# Tuning a nanobody against a polymer-forming cytoskeletal protein

The target, a polymer-forming cytoskeletal protein from Tissierellia bacterium (possibly one domain of it): MARYKNEYTTRNIDSLTGENIRIIGKVEGTGNLRIDGYIEGDIDYKGDVVISETGRVKGNISCSNITISGVVEGNVNATGKLVIMETGKLTGDVEVFNIVINDNGFFHGTCKMRANKPLENEASEESFS

The starting nanobody: QVQLQESGGGLVQAGGSLRLSCAASERTFSDMLAGWFRQAPGREREFLAQINSKGTFRYYAESVKDRTTISRDNAKNTVYLEMNNLNADDTGIYFCAARYKSTVLTAGEYIYWGQGTQVTVSS

Computed backbone of the complex, before any changes:
């Protein structure tokens, strides 16, 4: 129940790939993307990405927040949170602000977590910190 | 019902750029998914790029992804294709196509097609 409240604010899905869709190539865009089908290639999305239980991605993903219930093979660069759900499987390296791996979620790779401080002014605003 | 008209074709030098426009006769085009295809003589029609109705989802074929941009201006009822670094293999007839699927990519075929515009790349 808590996972539903925290990870799934994607009721405003702007784009959806159906589970019978195969995309081989580059995907880019803005807004919230749900992937029910297969994508082989890189995804550069300004917004949140949801890989549903039927979704599979082979390639690198750059996005804001990401929730994985399907299979991802490749690296993930999320500016915010990565959630690997009970059915989710991620193989690759990740760079994220937060990571959550639910029971039975699978992750194999390395995780680099970003610091809490704002990126635009990391030292000078603290006056010699 | 929706009529599509491509423009911007013609003779282009190798290494140059191409900018095509696809104007639609009906405002319903702004609710449609649009795509660009091309066909060289004796070859099957090749998918190049696709854009959803809002312009928020764009998909490019692997072979052209690094030099191609699809965009749209719904106020002008027009979809665009820009392609850079042209070579002789880019010669062909370029087609605009559309179908009713605004924000969802599902299996389906394009219903409306333009007549095509010839692009010829020369040295």
């Amino acid at each position: 129940m808590a996972r539903y409240k925290n990870e799934y604010t994607t009721r405003n899905i702007d784009s959806l790939t159906g589970e019978n869709i195969r995309i081989i190539g580059k995907v880019e865009g803005t807004g919230n993307l749900r992937i029910d089908g297969y994508i082989e290639g890189d995804i550069d999305y300004k917004g949140d990405v949801v890989i549903s239980e039927t979704g599979r991605v082979k390639g690198n993903i750059s996005c804001s927040n990401i929730t994985i219930s399907g299979v991802v093979e490749g690296n993930v660069n999320a500016t915010g949170k990565l959630v690997i759900m009970e059915t989710g499987k991620l193989t690759g390296d990740v760079e994220v602000f937060n990571i959550v791996i639910n029971d039975n979620g699978f992750f194999h790779g390395t995780c680099k977590m970003r610091a809490n401080k704002p990126l635009e002014n990391e030292a000078s605003e603290e006056s010699f910190s | 019902q929706v009529q599509l008209q491509e423009s911007g074709g013609g003779l282009v030098q190798a290494g140059g750029s191409l900018r095509l426009s696809c104007a639609a006769s009906e405002r319903t085009f702004s609710d449609m998914l649009a795509g660009w295809f091309r066909q060289a003589p004796g070859r099957e029609r090749e998918f190049l790029a696709q854009i959803n109705s809002k312009g928020t989802f764009r998909y490019y074929a692997e072979s052209v992804k690094d030099r191609t941009t699809i965009s749209r201006d719904n106020a002008k009822n027009t979809v665009y294709l820009e392609m850079n670094n042209l070579n002789a293999d880019d010669t062909g007839i370029y087609f605009c196509a559309a179908r009713y699927k605004s924000t969802v990519l599902t299996a389906g075929e394009y219903i409306y097609w333009g007549q095509g515009t010839q692009v010829t790349v020369s040295s």

The site lies mainly on the target's strands. In the nanobody's CDR2, N52 hydrogen-bonds to target S15, and the backbone of T56 to target T30 and Y45. F57 rests against target S15, T17, V27, L33 and Y45, and Y59 against I23. R58 pairs backbones with target E28 and forms a salt bridge to it. From the framework, Y60 hydrogen-bonds to target K26 and E28, while K65 lies against K26.

All structures and binding outcomes here are computational estimates, and none has been measured. Residues are numbered sequentially along each chain, without an antibody numbering scheme. Each round mutates the parent sequence, the best nanobody so far, and is compared with it.

## Round 1

What does R58K+K101G, spanning CDR2 and CDR3, do?

It gives a better predicted binder and becomes the parent sequence. K58 loses the salt bridge to target E28 but keeps the backbone pairing and packing. Position 101 has no steady contact before or after, yet nearby V104 now packs against target I21 and I23. Glycine may let CDR3 settle onto this hydrophobic patch, though neither mutation is tested alone.

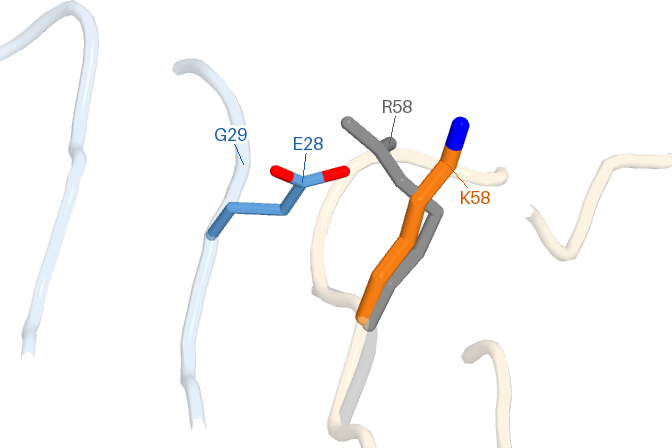
R58K near target E28 and G29, with the old side chain gray, the new one orange and target residues blue. These views use one predicted model apiece and draw its polar contacts as dashes; the description keeps to bonds found in a majority of the models.

## Round 2

How does Y59W, a larger aromatic in CDR2, fare?

Computed binding goes up, and W59 joins the parent sequence. Like the parent's tyrosine, it packs on target I23 and hydrogen-bonds to the I24 backbone, but it also reaches G25. Glycine has no side chain, so it probably leaves room for the broad indole to lie against the backbone.

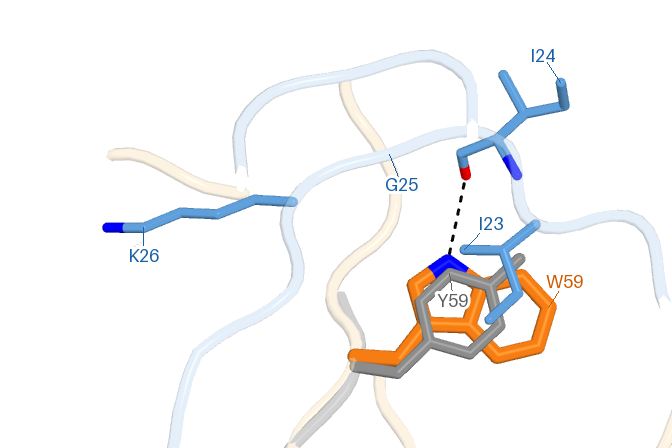
Y59W beside target I23, I24, G25 and K26.

## Round 3

Can leucine replace the CDR2 phenylalanine, as in F57L?

The variant ranks far lower. L57 keeps target L33 and Y45 but trades S15, T17 and V27 for D14 and L16. Although N52 gains a hydrogen bond to target D14, W59 loses its bond to I24, and V104 leaves I21. Leucine seems to fill the ring's space poorly, disturbing the wider interface.

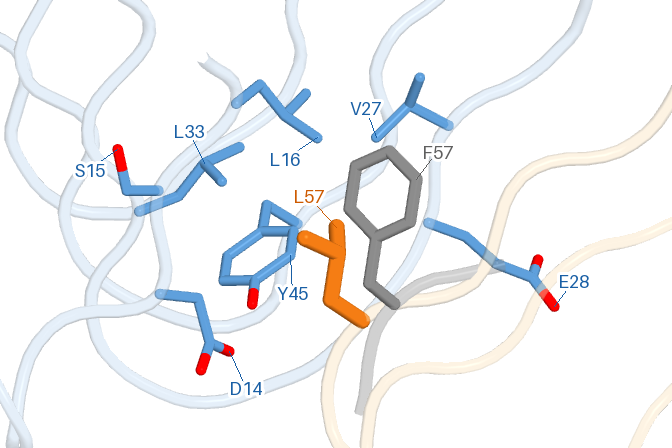
F57L among target D14, S15, L16, V27, L33 and Y45.

## Round 4

What follows from W59I+V104L, aliphatic replacements in CDR2 and CDR3?

The modelled interaction gets much weaker. I59 retains target I23 but loses G25 and, having no side-chain donor, the bond to I24. L104 makes no steady contact. New packing of L105 on target I23 and a salt bridge from K65 to target D42 do not compensate. Either mutation could be responsible.

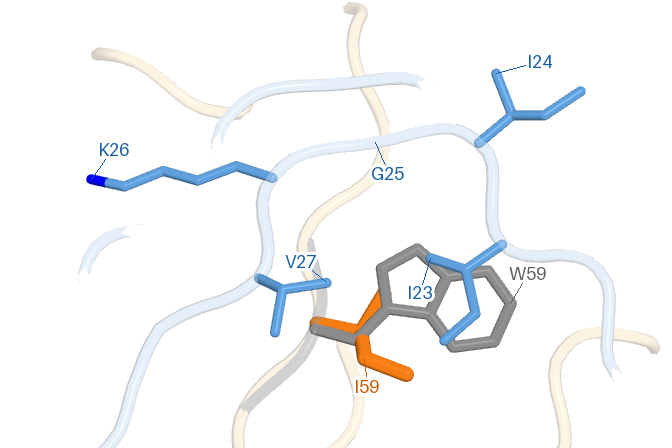
W59I beside target I23, I24, G25 and K26.

## Round 5

What happens when V104K puts a charge in CDR3?

Computed binding goes down. Valine packs against target I21 and I23, whereas lysine only grazes I21. A long, charged side chain is probably a poor match for two isoleucines.

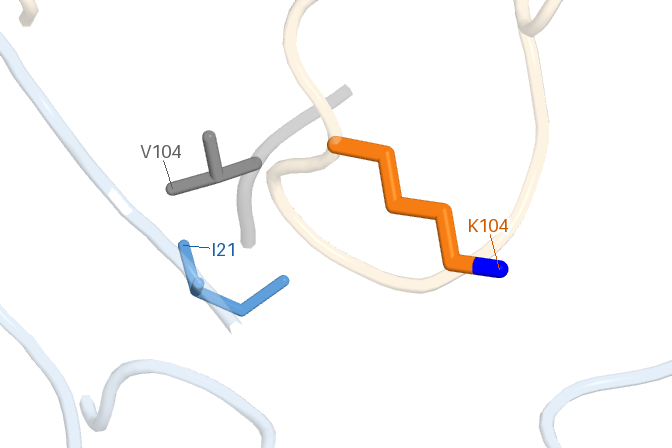
V104K near target I21, with the old binder laid onto the new pose.

## Round 6

How does an aromatic do at the same position, with V104Y?

It is a poorer predicted binder. Y104 keeps both target isoleucines and adds a hydrogen bond to the R22 backbone. Elsewhere, N52 and F57 gain contact with target D14, and T103 bonds to the backbone of target S15. These contacts do not explain the decline: a busier interface need not rank higher.

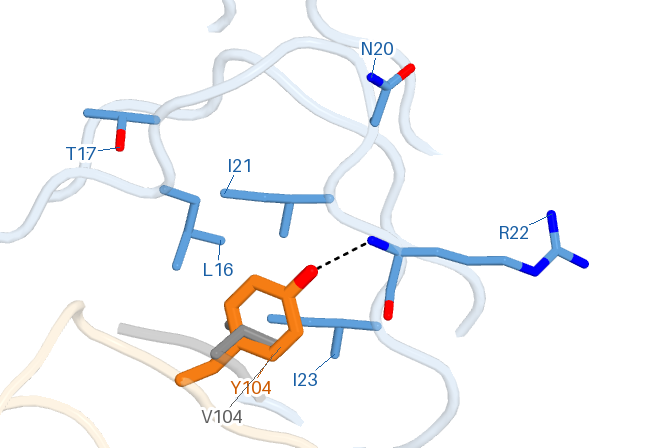
V104Y beside target I21, R22 and I23.

## Round 7

What is the effect of T56I+W59H in CDR2?

The pair is predicted to be strongly deleterious, and no reliable pose emerges. T56 bonds to target T30 and Y45 through its backbone, which isoleucine could in principle do too. Histidine offers less surface than tryptophan for covering target I23 and G25. The two effects cannot be separated.

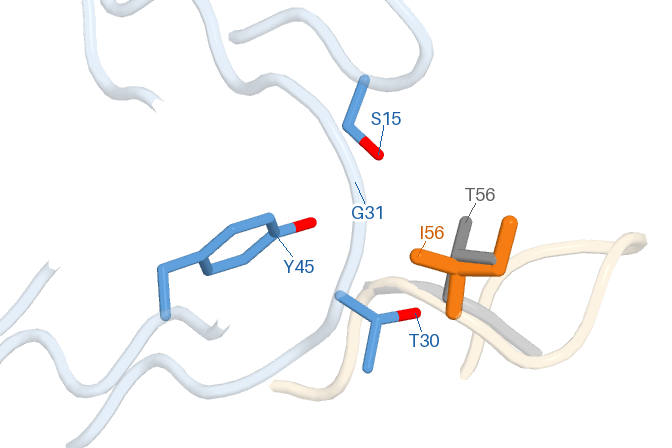
T56I near target S15, T30, G31 and Y45, with the variant laid onto the parent's pose.

## Round 8

How does the flexible side chain of F57M compare?

Computed binding drops sharply. Of the phenylalanine's target partners, M57 keeps only L33. As with leucine, hydrophobicity alone appears insufficient, suggesting that the flat ring's shape matters.

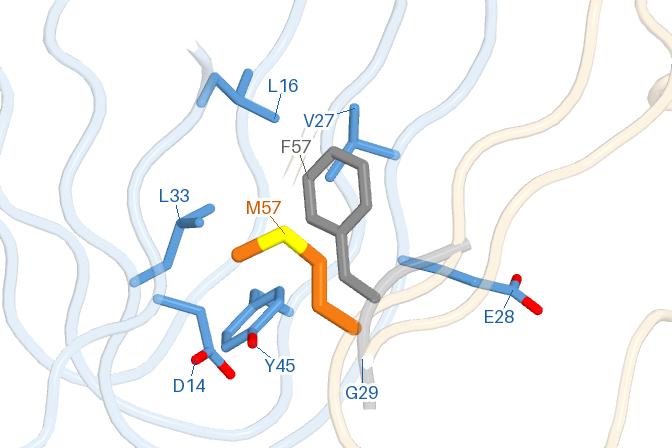
F57M among target V27, L33 and Y45.

## Round 9

What do two isoleucines, F57I+V104I, bring?

They give a far poorer predicted binder that cannot be placed with confidence. Losing the ring that spans target S15 to Y45 is a plausible cause, given the earlier substitutions at 57. The effect of the extra carbon at 104, beside target I21 and I23, is not isolated.

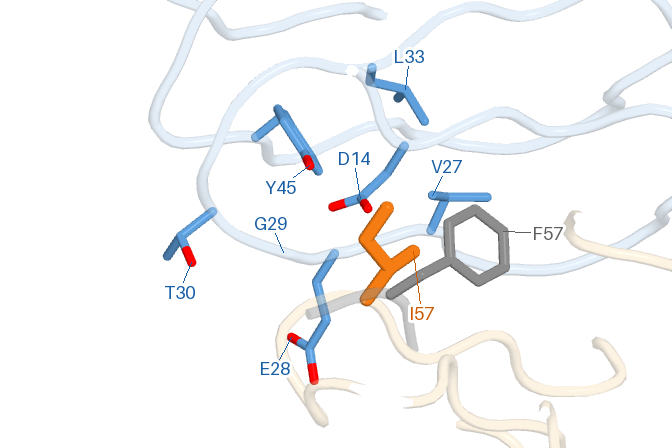
F57I among target V27, T30, L33 and Y45.

## Round 10

Where does N52L+F57G, both in CDR2, rank?

It ranks far lower, with its pose unresolved. In the parent sequence, N52 only brushes target S15, while F57 packs extensively. Glycine removes that side chain altogether, probably the larger loss, although L52 may contribute.

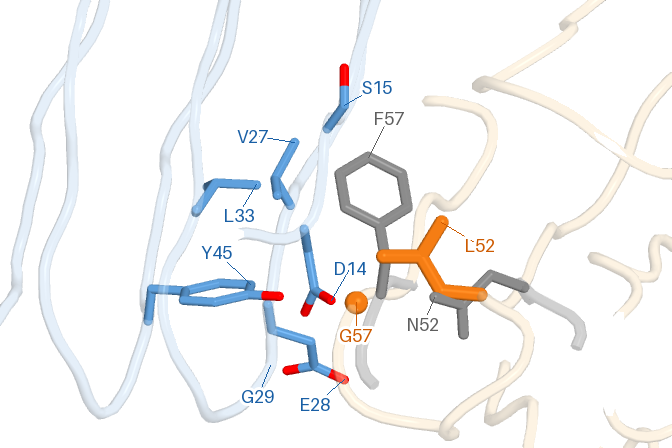
N52L+F57G near target D14, S15, V27, L33 and Y45.

## Round 11

How does the conservative pair F57Y+K58R perform?

The modelled interaction becomes much weaker, and the pose is uncertain. Arginine at 58 pairs with target E28 in the starting design, so suspicion falls on tyrosine, whose hydroxyl may not fit the largely nonpolar surroundings of F57. Without a single mutation, this remains an inference.

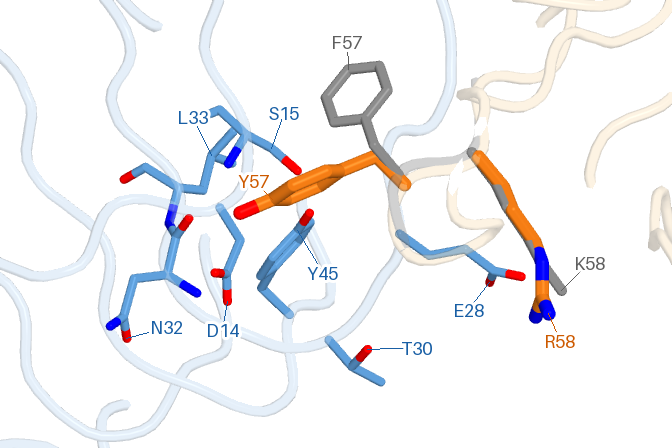
F57Y+K58R near target S15, E28, L33 and Y45, with the variant laid onto the parent's pose.

## Round 12

What comes of adding two aromatics to CDR2 with T56Y+K58F?

Computed binding falls steeply, leaving no dependable model of the complex. Both original residues pair with the target's backbone, at T30 and E28. Bulky rings might disturb that pairing, and F58 also removes a positive charge beside the acidic E28.

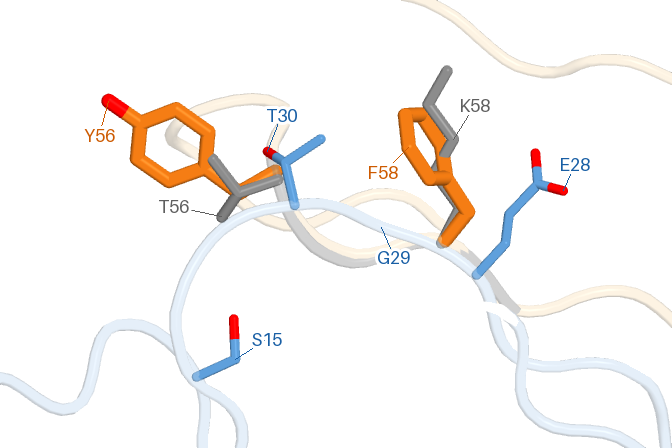
T56Y+K58F near target E28, G29 and T30, with the variant laid onto the parent's pose.

## Round 13

How does K58T+T103V, across CDR2 and CDR3, turn out?

It is predicted to be highly deleterious, and its placement is unreliable. T103 has no steady target contact to lose, whereas K58 lies against target E28. Short, uncharged threonine may suit that neighbor poorly, but V103 could also alter the CDR3 loop.

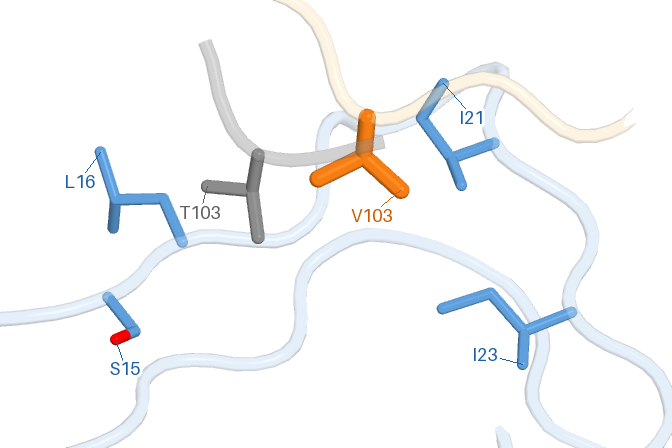
T103V near target S15, L16, I21 and I23, with the variant laid onto the parent's pose.

## Round 14

And if threonine is paired differently, in K58T+V104Q?

This variant also ranks far lower and lacks a trustworthy pose. Besides removing the charge next to target E28, it puts a polar amide where valine meets target I21 and I23. The repeat casts suspicion on T58 without isolating it.

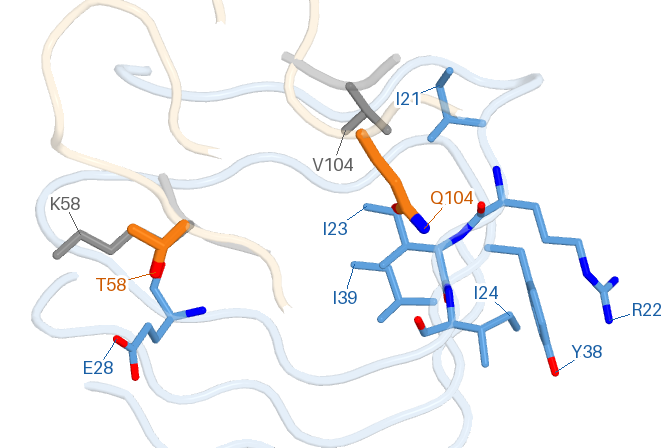
K58T+V104Q near target I21, I23 and E28, with the variant laid onto the parent's pose.

## Round 15

What does T103M+V104H do within CDR3?

It yields a poorer predicted binder. M103 gains packing against target S15, but H104 holds neither I21 nor I23 steadily. The new contact seems not to repay the lost hydrophobic packing.

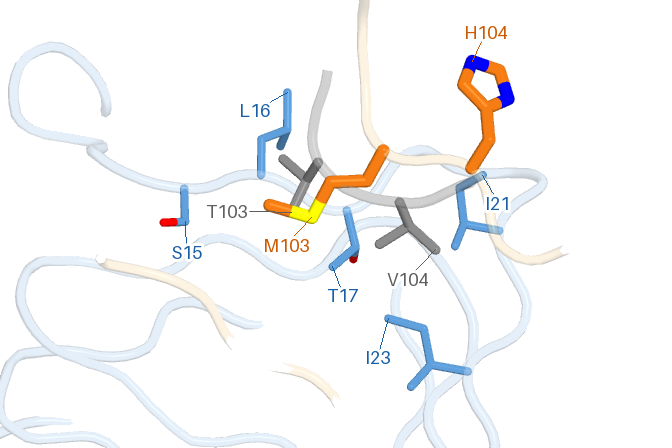
T103M+V104H near target S15, I21 and I23.

## Round 16

What results from N52K, a lysine in CDR2?

The modelled interaction weakens greatly, and no convincing pose remains. The light contact between N52 and target S15 does not explain so large an effect. A longer side chain may crowd the interface or reshape CDR2.

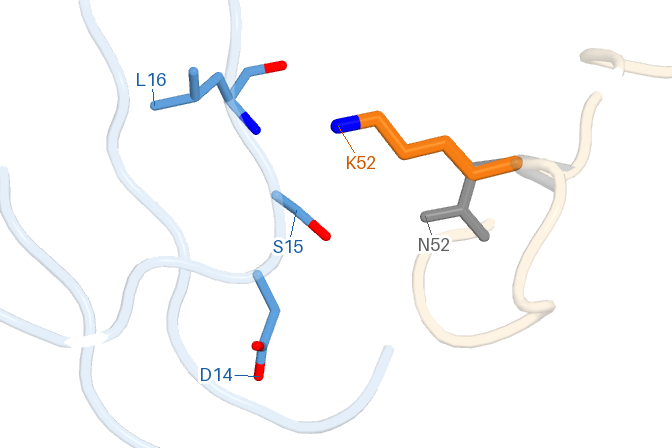
N52K near target D14, S15 and L16, with the variant laid onto the parent's pose.

## Round 17

Can arginine stand in for tryptophan, as in W59R?

The mutation is predicted to be severely deleterious, and the nanobody's position is left in doubt. Arginine can donate hydrogen bonds, but it is charged and flexible. It probably cannot reproduce the broad, rigid surface that W59 lays over target I23 and G25.

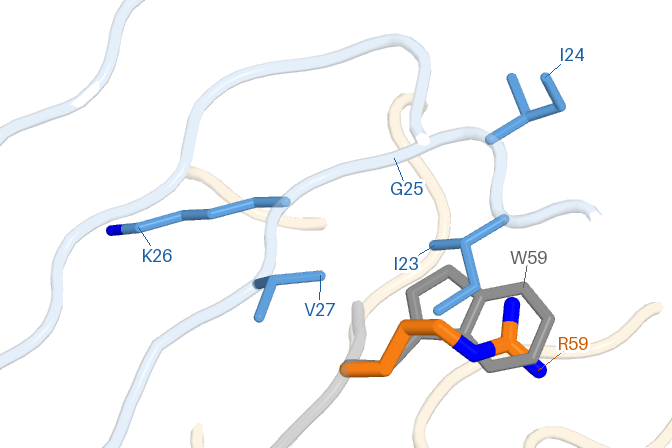
W59R beside target I23, I24 and G25, with the variant laid onto the parent's pose.

## What this target wants

The best design carries R58K+Y59W+K101G from rounds 1 and 2. It is a far better predicted binder than the start, with a confidently modelled interface.

Its sequence: QVQLQESGGGLVQAGGSLRLSCAASERTFSDMLAGWFRQAPGREREFLAQINSKGTFKWYAESVKDRTTISRDNAKNTVYLEMNNLNADDTGIYFCAARYGSTVLTAGEYIYWGQGTQVTVSS

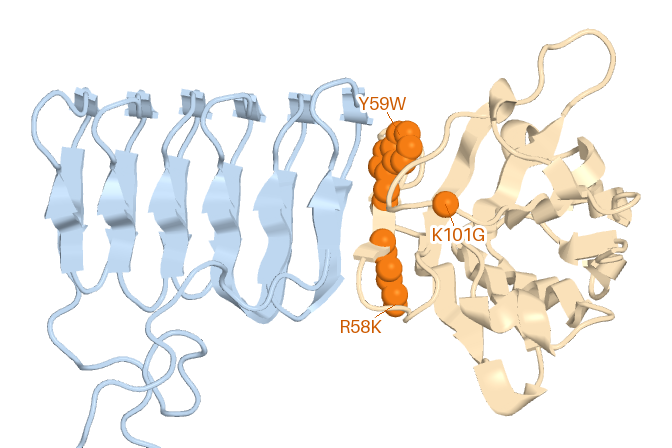
The final complex, with the target pale blue, the nanobody pale orange and side chains that differ from the start as orange spheres.

The predictions favor a nanobody whose T56, K58 and Y60 pair with the backbone of target T30, E28 and K26, with framework K65 lying against K26. Two aromatics support this pairing. Position 57 favors phenylalanine against target S15, T17, V27, L33 and Y45. Position 59 favors tryptophan, which covers target I23 and G25 and bonds to the I24 backbone. In CDR3, small, hydrophobic V104 suits target I21 and I23.

The predictions also lean toward a long, basic residue at 58, asparagine at 52 and glycine at 101, though the evidence for 58 and 101 comes only from paired mutations. They disfavor nonaromatic replacements at 57 and 59, charged or bulky residues at 104, and lysine at 52. Extra contacts are no guarantee of better computed binding, especially when existing packing is lost to make them.